The target is TsaE from Actinomycetes, a protein involved in making the tRNA modification threonylcarbamoyladenosine. Its binding site combines an exposed strand, the loops around it and a neighbouring helical surface.

Target sequence: MKRRLETAADTQALGEEIGRTLRAGDVVILDGPLGAGKTTFTQGLARGLQVKGKITSPTFVIAREHRSLVGGPPLIHIDAYRLLDQEGDPFGALDSLDLDSEIDDAVLVAEWGGGLVERIADRHLHVTFDRETAVQEDPTSEARYITWEWVD

Starting sequence of the 65-residue minibinder: RRPIKVEKEGFRIDALFDEEGNTYFFVVTDLDDDSKYWIVFSLDDDPLSFDELIDFVIEIVREDL

Folding the sequences together gives this model.
């Protein structure tokens, strides 16, 4: 599926539409550069899932749990940008801090999905953010093209 | 390896040190609502003491609230 989205509100609305379809154990991987709308989309997902708390990307926080307001699954929002070049075993450390057990009953959204997807999910929703195409069409454009598809 | 466990200012903080990466990993649990934050801090960026790191992660979580 692919859609041209003119505004941040349109990006949130798509996130909300998709968020209403997600269930416990679902994994969403967001692929795109910094500032492409990944956090804005995640704000929409959180609305569709009806979870509490603000969706932000604070420095040093790599994962945060947002509990459901309605008895549904929590959302775990992972922003693993700081982990991309970490030495050692960062995912082993996070699993020892119970991240893996919290994920099983949640909807997971990861803004940097690289090696993480291969470790935790057979199936995920892959969401790709493209700012470049709209800028090439009109240099003053704020639009994005967003593609989403289930990958097995 | 067992996490170091600290309770302070209404939070439970579990910490692991990864020697290879020179990095602390934390899970911070807000005891009021059981919400959790996973935090990473490299001592290569700033060689804070453990007590300074505990105060720092509480501050991070409070600013996000």
């Amino acid at each position: 599926m692919k859609r041209r989205l003119e505004t941040a509100a349109d990006t949130q609305a798509l996130g909300e539409e998709i968020g209403r379809t997600l269930r416990a154990g679902d994994v969403v991987i967001l692929d795109g550069p910094l500032g492409a709308g990944k956090t804005t989309f995640t704000q929409g997902l959180a609305r569709g899932l009806q979870v509490k708390g603000k969706i932000t990307s604070p420095t040093f926080v790599i994962a945060r749990e947002h509990r459901s307001l309605v008895g549904g699954p929590p959302l775990i929002h992972i922003d693993a940008y700081r982990l991309l070049d970490q030495e050692g075993d960062p995912f082993g450390a996070l699993d020892s801090l119970d991240l893996d057990s919290e994920i099983d009953d949640a909807v997971l959204v990861a803004e940097w999905g690289g090696g993480l997807v291969e470790r935790i999910a057979d199936r995920h929703l892959h969401v790709t953010f493209d700012r470049e195409t709209a800028v090439q069409e009109d240099p003053t454009s704020e639009a994005r093209y967003i593609t989403w598809e289930w990958v097995d | 390896r067992r996490p170091i466990k600290v309770e302070k200012e209404g939070f439970r903080i579990d910490a692991l040190f990864d020697e290879e990466g020179n990095t602390y990993f934390f899970v911070v649990t807000d005891l009021d609502d059981d919400s959790k934050y996973w935090i990473v801090f490299s001592l290569d960026d700033d060689p804070l003491s453990f007590d300074e790191l505990i105060d720092f992660v509480i501050e991070i979580v409070r600013e996000d609230l």

The binder's fourth strand pairs with the target's backbone from F60 to E65, while its second and third strands face target P90, A93, L94 and L97. Nothing here is measured in a lab: both the structures and the effects are computed. Each trial alters the working design, the best one so far, and is compared with it.

Trial 1. What follows from F to R at position 25, on the binder's third strand?

Result: The variant is predicted to bind more weakly and is set aside. Binder F25 rests against target P90, A93 and L94. A charged side chain probably suits this nonpolar patch poorly, but the variant cannot be placed reliably, so its contacts are unknown.

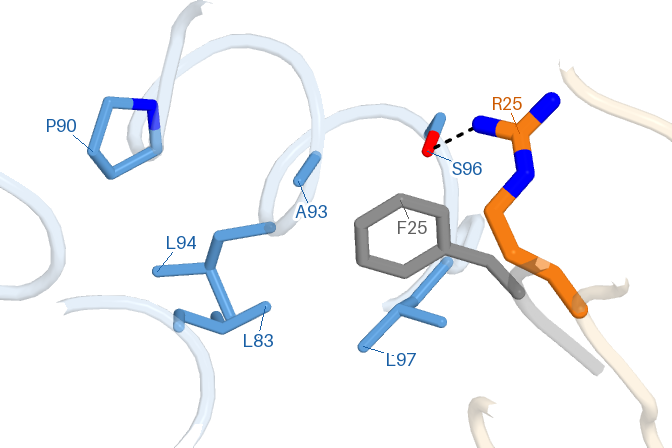
F to R at position 25, with the old side chain in gray, the new one in orange and target residues including P90, A93 and L94 in blue. Here and below, any dashes link polar atoms that lie close in one sampled model; the discussion ignores those that don't recur across predictions.

Trial 2. What happens with F to A at position 25 and V to A at position 27, both on the third strand?

Result: Predicted binding is about the same, and the working design stays. Binder A25 keeps target A93 but loses P90 and L94, while binder A27 still reaches target L97. Binder V40 now meets target L94, which may offset some of the lost contact.

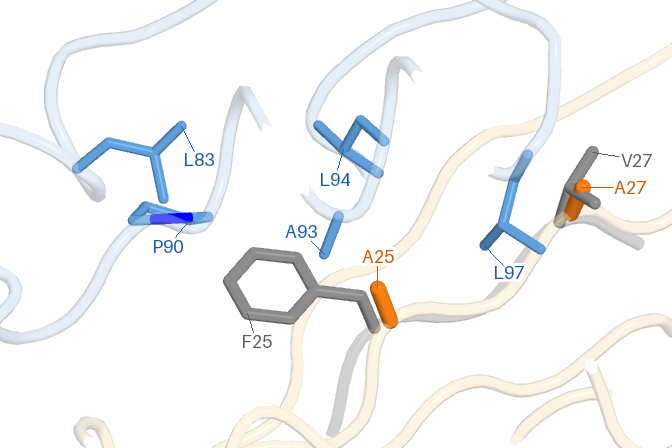
Alanine substitutions at positions 25 and 27, beside target P90, A93, L94 and L97.

Trial 3. How does the binder fare with F to Y at position 25 and, on the fourth strand, W to F at position 38?

Result: The pair is predicted to impair binding greatly and is dropped. Binder W38 lies against target A63, L94, L99 and E102 and hydrogen-bonds to the backbone of target L97. Phenylalanine is smaller and lacks the ring NH, but with no dependable model of this complex, the cause is uncertain.

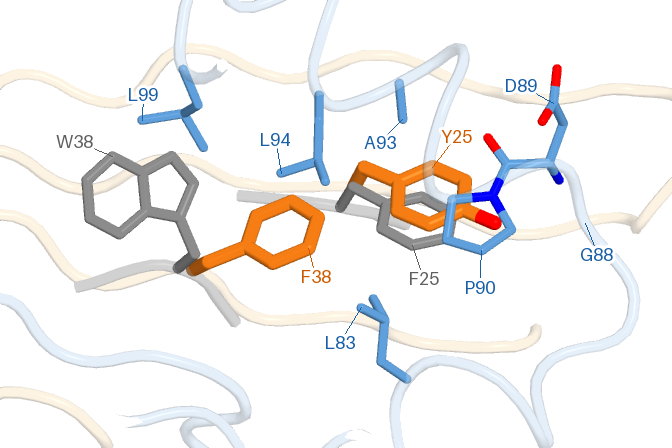
F to Y at position 25 and W to F at position 38, near target P90, A93, L94 and L99.

Trial 4. What if F to Y at position 25 comes with V to G at position 40, on the fourth strand?

Result: This variant is predicted to bind much more tightly and becomes the working design. Binder Y25 keeps the old ring's contacts and adds target I62. Binder G40 gives up valine's contacts with target I62 and L83 but retains the backbone hydrogen bond to target F60. Removing valine may make room for tyrosine, although neither substitution is tested alone.

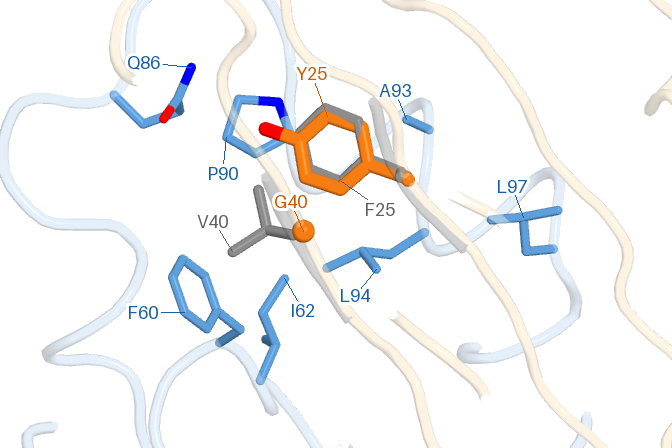
F to Y at position 25 and V to G at position 40, with target F60, I62, P90, A93 and L94.

Trial 5. What comes of L to P at position 16, on the second strand, with D to E at position 34, on the fourth?

Result: Much weaker binding is predicted, so neither is kept. Binder L16 covers target S96 and L97, whereas proline only grazes S96, and the hydrogen bonds from binder D18 and T23 to the target disappear. Position 34 hardly reaches the target with either acid. Proline, lacking a backbone NH, may distort the strand.

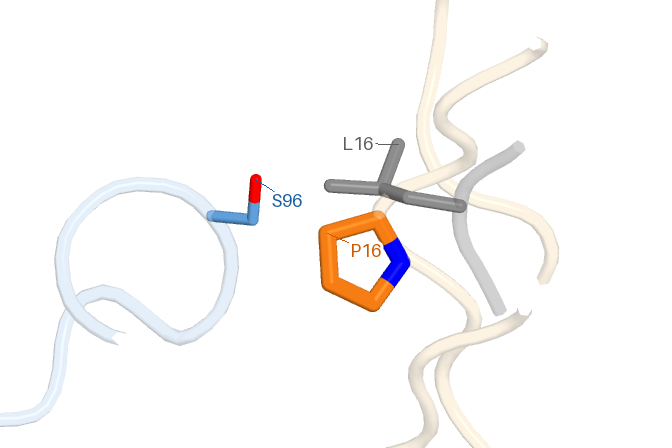
L to P at position 16 near target S96, with the old binder superimposed on the new pose.

Trial 6. What does Y to V at position 25 do?

Result: It is predicted to impair binding severely, and tyrosine stays. The ring spans target I62, P90, A93 and L94, while the valine variant has no reliable placement. Alanine is tolerated in trial 2, where binder V40 is present, so a large side chain may matter more once position 40 is glycine.

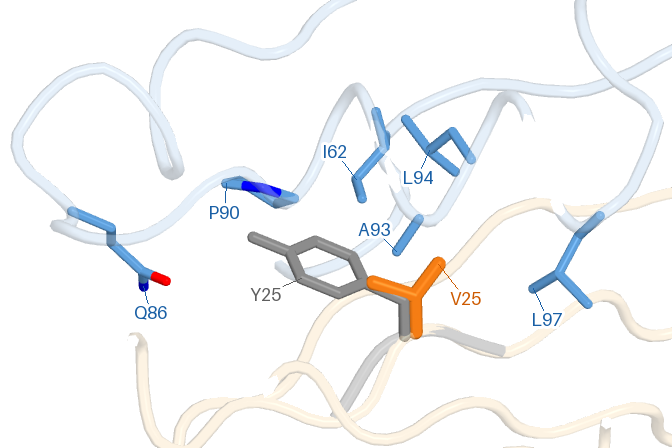
Y to V at position 25, among target I62, P90, A93 and L94.

Trial 7. How does D to P at position 18, on the second strand, affect binding?

Result: The binder is predicted to bind more weakly, so it keeps D18. The aspartate hydrogen-bonds to the backbone of target D89, whereas proline makes no lasting contact. Binder L16 also loses target S96, and binder Y25 loses target L94, suggesting that the bond helps seat this side of the sheet.

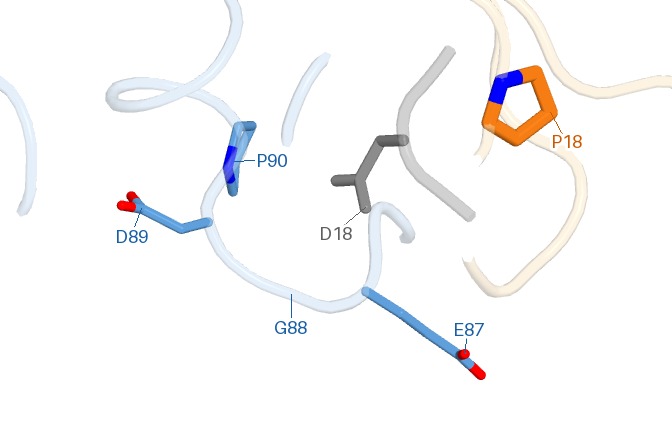
D to P at position 18, next to target E87, G88, D89 and P90.

Trial 8. What about T to S at position 23, on the third strand, with F to L at position 56, in the binder's helix?

Result: Together they are predicted to weaken binding greatly and are discarded. Serine preserves threonine's hydrogen bond to target Q86, but leucine loses the contact that binder F56 makes with target F60. Losing that aromatic pairing is a plausible cause, though it is not isolated here.

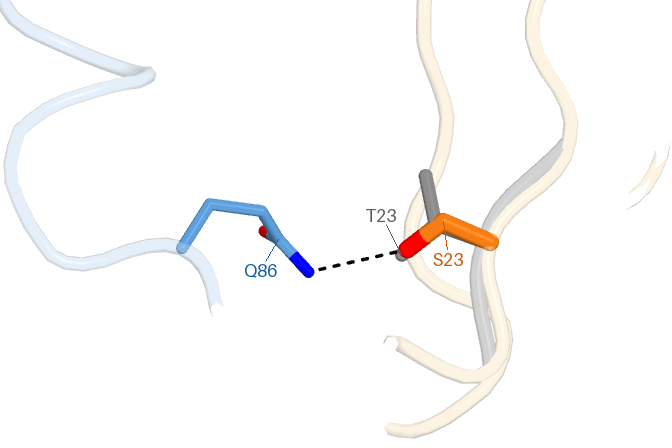
T to S at position 23, beside target Q86.

Trial 9. What is the effect of Y to N at position 37 and F to I at position 41, both on the fourth strand?

Result: The variant is predicted to bind far more weakly and is not retained. Binder Y37 lies along target V61 and R64 and hydrogen-bonds to the arginine, while binder F41 meets target F60. Smaller side chains may cover these residues less well, but the new arrangement is too uncertain to tell.

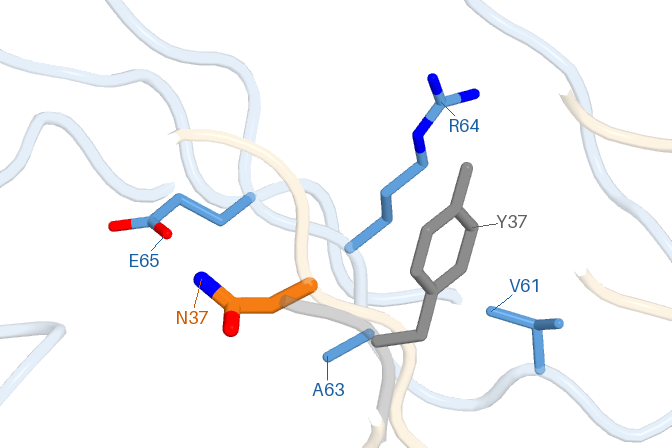
Y to N at position 37 near target V61, A63, R64 and E65, with the variant superimposed on the earlier design's pose.

Trial 10. What happens with Y to Q at position 25 and, on the fourth strand, K to A at position 36?

Result: Predicted binding falls sharply, and both are rejected. Glutamine puts a polar amide where the ring meets the target's nonpolar patch, and alanine removes the long chain by which binder K36 reaches target E102. Either could matter, and no trustworthy structure shows the new contacts.

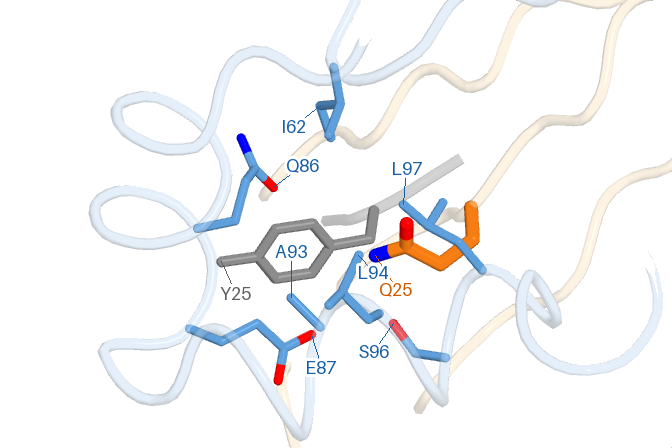
Y to Q at position 25, with target I62, Q86, A93, L94 and L97.

Trial 11. How do Y to W at position 25 and D to Q at position 64, in the helix, work together?

Result: They are predicted to impair binding and are left behind. Tryptophan keeps tyrosine's contacts and also reaches target Q86, which loses its hydrogen bond to binder T23. Binder Q64 retains target T56 and P58 but lacks aspartate's salt bridge to target R64. Crowding by the larger ring may contribute, though the two effects cannot be separated.

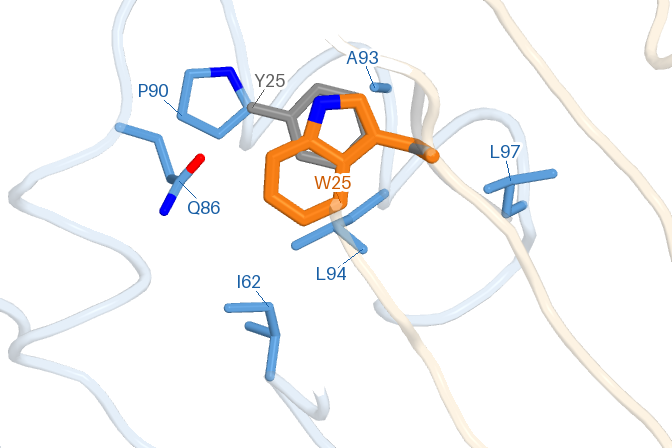
Y to W at position 25, among target I62, Q86, P90, A93 and L94.

Trial 12. What follows from Y to W at position 37 and W to F at position 38?

Result: Weaker binding is predicted, and the working design is unchanged. Binder W37 still covers target V61 and R64 but lacks tyrosine's hydrogen bond. Binder F38 keeps the strand pairing, yet loses target E102 and the bond to the backbone of target L97. Both positions remain aromatic, so ring shape or the lost polar contacts may account for the difference.

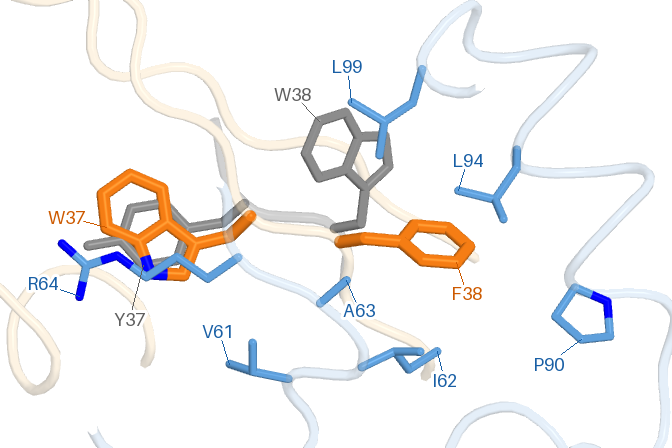
Y to W at position 37 and W to F at position 38, with target V61, A63, R64, L94 and L99.

Trial 13. What if G to Q at position 21, in a loop, accompanies F to W at position 56?

Result: The pair is predicted to impair binding greatly and is dropped. Binder G21 only brushes the target, whereas glutamine hydrogen-bonds to target Q86, and binder W56 still meets target F60. However, the bonds from binder D18 to target D89 and from binder T23 to target Q86 vanish. The new contact may come at the expense of the surrounding fit.

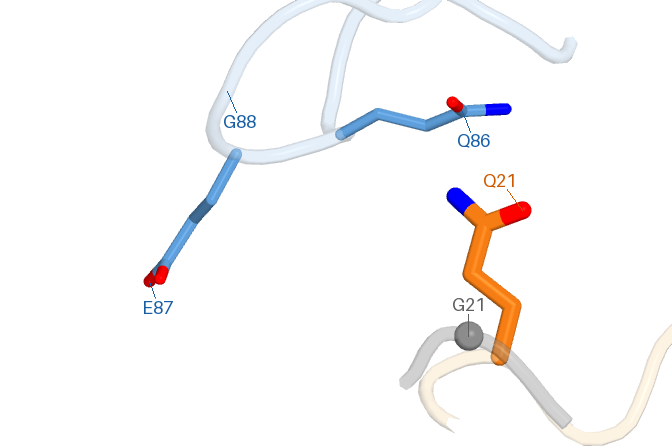
G to Q at position 21, beside target Q86, E87 and G88.

Trial 14. What comes of Y to F at position 37 with D to N at position 64?

Result: These substitutions are predicted to improve binding, and both enter the working design. Binder F37 stays against target V61 and R64 without the hydroxyl's hydrogen bond. Binder N64 keeps target P58, loses the bond to target T56 and replaces the salt bridge to target R64 with a hydrogen bond involving the backbone. These contacts do not readily explain the gain.

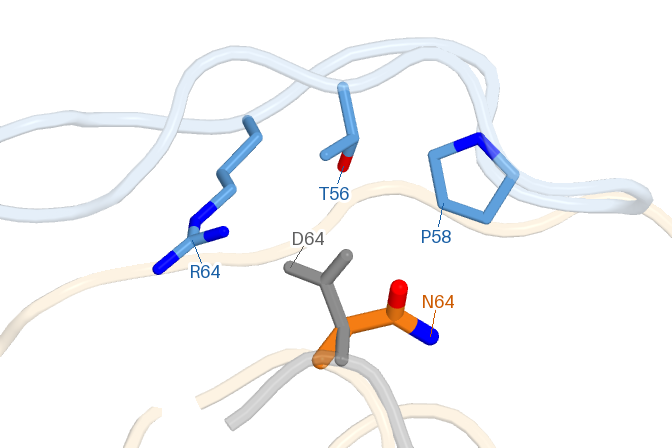
D to N at position 64, near target T56, P58 and R64.

Trial 15. How does the binder fare with D to A at position 33, in a loop, and W to V at position 38?

Result: It is predicted to bind much more weakly, so neither is adopted. Alanine removes the salt bridge from binder D33 to target K52. Valine maintains the backbone pairing but no longer reaches target L94, L97, L99 or E102. The lost charge pair and the lost bulk could both contribute.

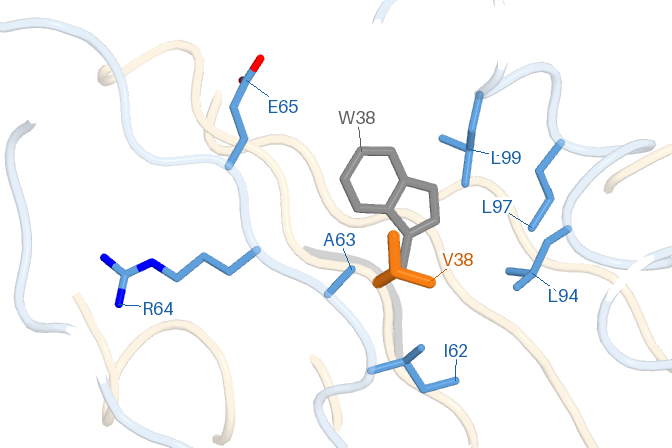
W to V at position 38, with target I62, A63, L94, L97 and L99.

Trial 16. What do F to Y at position 37 and F to W at position 41 do?

Result: A large loss of binding is predicted, and both phenylalanines stay. Binder Y37 regains its hydrogen bond to target R64 but loses target V61, while binder W41 meets target F60 as phenylalanine does. Such modest contact changes leave the size of the loss unexplained.

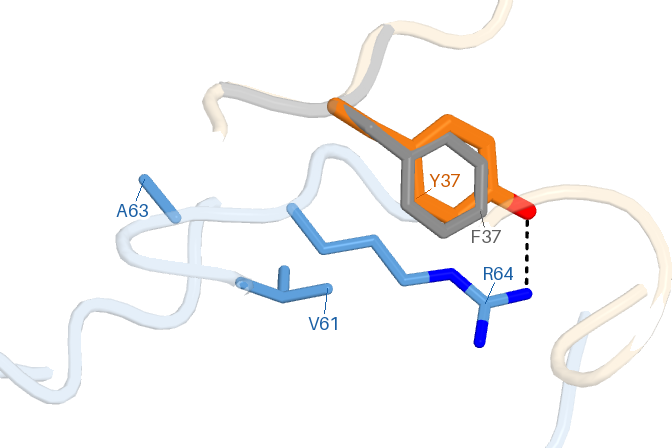
F to Y at position 37, beside target V61, A63 and R64.

Trial 17. What about L to F at position 16 together with N to F at position 64?

Result: The combination is predicted to impair binding severely and is set aside. Binder F16 keeps target S96 but loses A93 and L97, and binder D18 and T23 lose their hydrogen bonds to the target. Binder F64 has the same contacts as asparagine. The rigid ring at position 16 may shift the sheet against the target's helical surface.

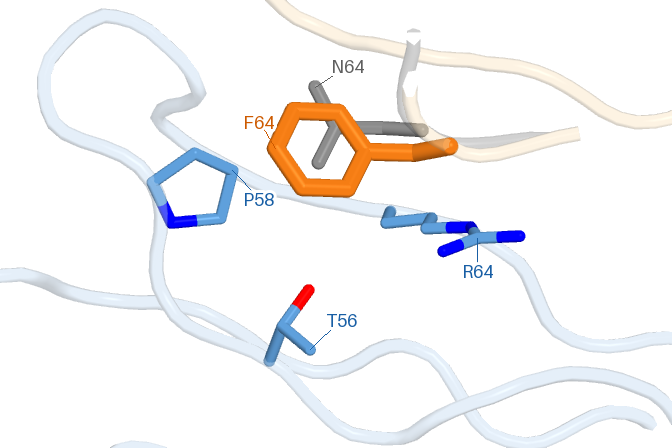
N to F at position 64, near target T56, P58 and R64.

Trial 18. What is the effect of K to E at position 36 and F to R at position 37?

Result: The variant is predicted to bind far more weakly and is discarded. In the working design, binder K36 forms a salt bridge with target E102, and binder F37 lies against target V61 and R64. Each substitution would bring like charges together, so repulsion is plausible, although the variant cannot be positioned with confidence.

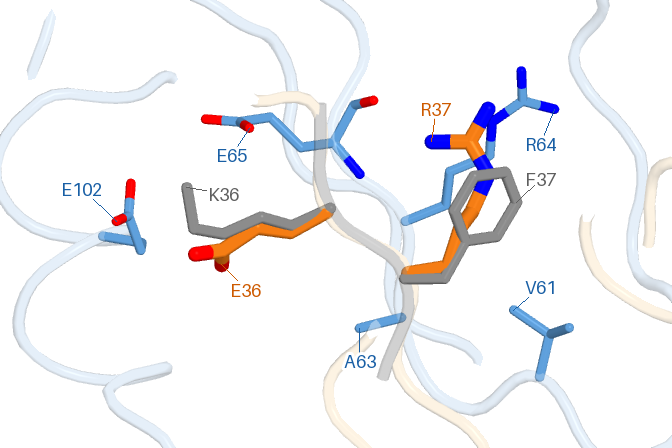
K to E at position 36 and F to R at position 37 near target V61, R64, E65 and E102, with the variant superimposed on the earlier design's pose.

Trial 19. What does D to V at position 46, in a loop, do?

Result: It is predicted to improve binding and joins the working design. Binder D46 has no consistent partner on the target, whereas valine settles against target F60. It probably extends the nonpolar cluster that binder I39, F41, F56 and I60 form around that ring.

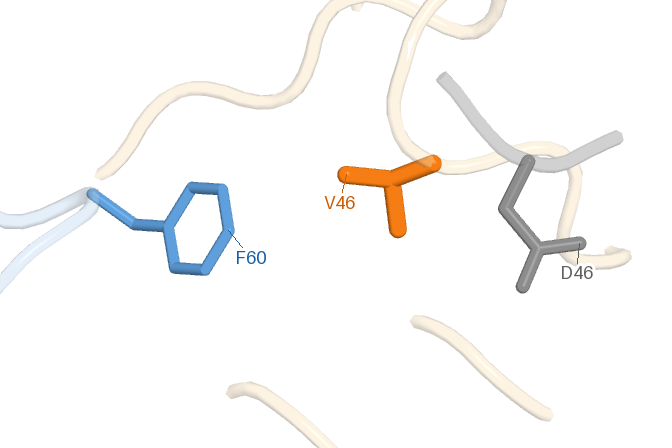
D to V at position 46, beside target F60.

The best design overall carries F to Y at position 25, Y to F at position 37, V to G at position 40, D to V at position 46 and D to N at position 64. It is predicted to bind much more tightly than the starting design, and its interface is modelled with confidence.

Final sequence: RRPIKVEKEGFRIDALFDEEGNTYYFVVTDLDDDSKFWIGFSLDDVPLSFDELIDFVIEIVRENL

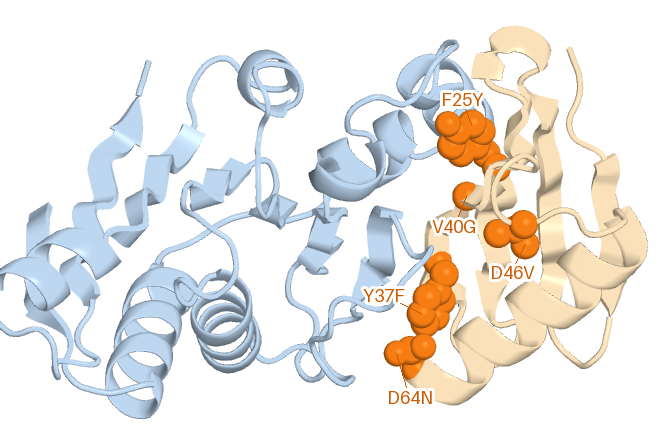
The whole final complex, with the target in pale blue, the binder in pale orange and side chains that differ from the start as orange spheres.

The predictions favor a binder whose fourth strand pairs with the target's backbone through positions 36, 38 and 40, with well-fitted nonpolar side chains on either side. Toward the target's helical surface, they favor binder W38 reaching target L94 and L99, binder Y25 combined with G40 near target I62, and binder L16 against target L97. On the other side, they favor binder F37 along target R64, in combination with binder N64, and a cluster including binder F41, V46 and F56 around target F60. The favored design also keeps polar links from binder D18, T23, D33 and K36 to target D89, Q86, K52 and E102, respectively.

The predictions argue against proline in the binder's second strand, arginine at position 25, a small side chain there alongside G40, and like charges facing target R64 or E102. Variants that shrink binder W38, or that shrink or enlarge binder F41 or F56, also fare poorly, although each carries a second substitution, so those preferences are less certain.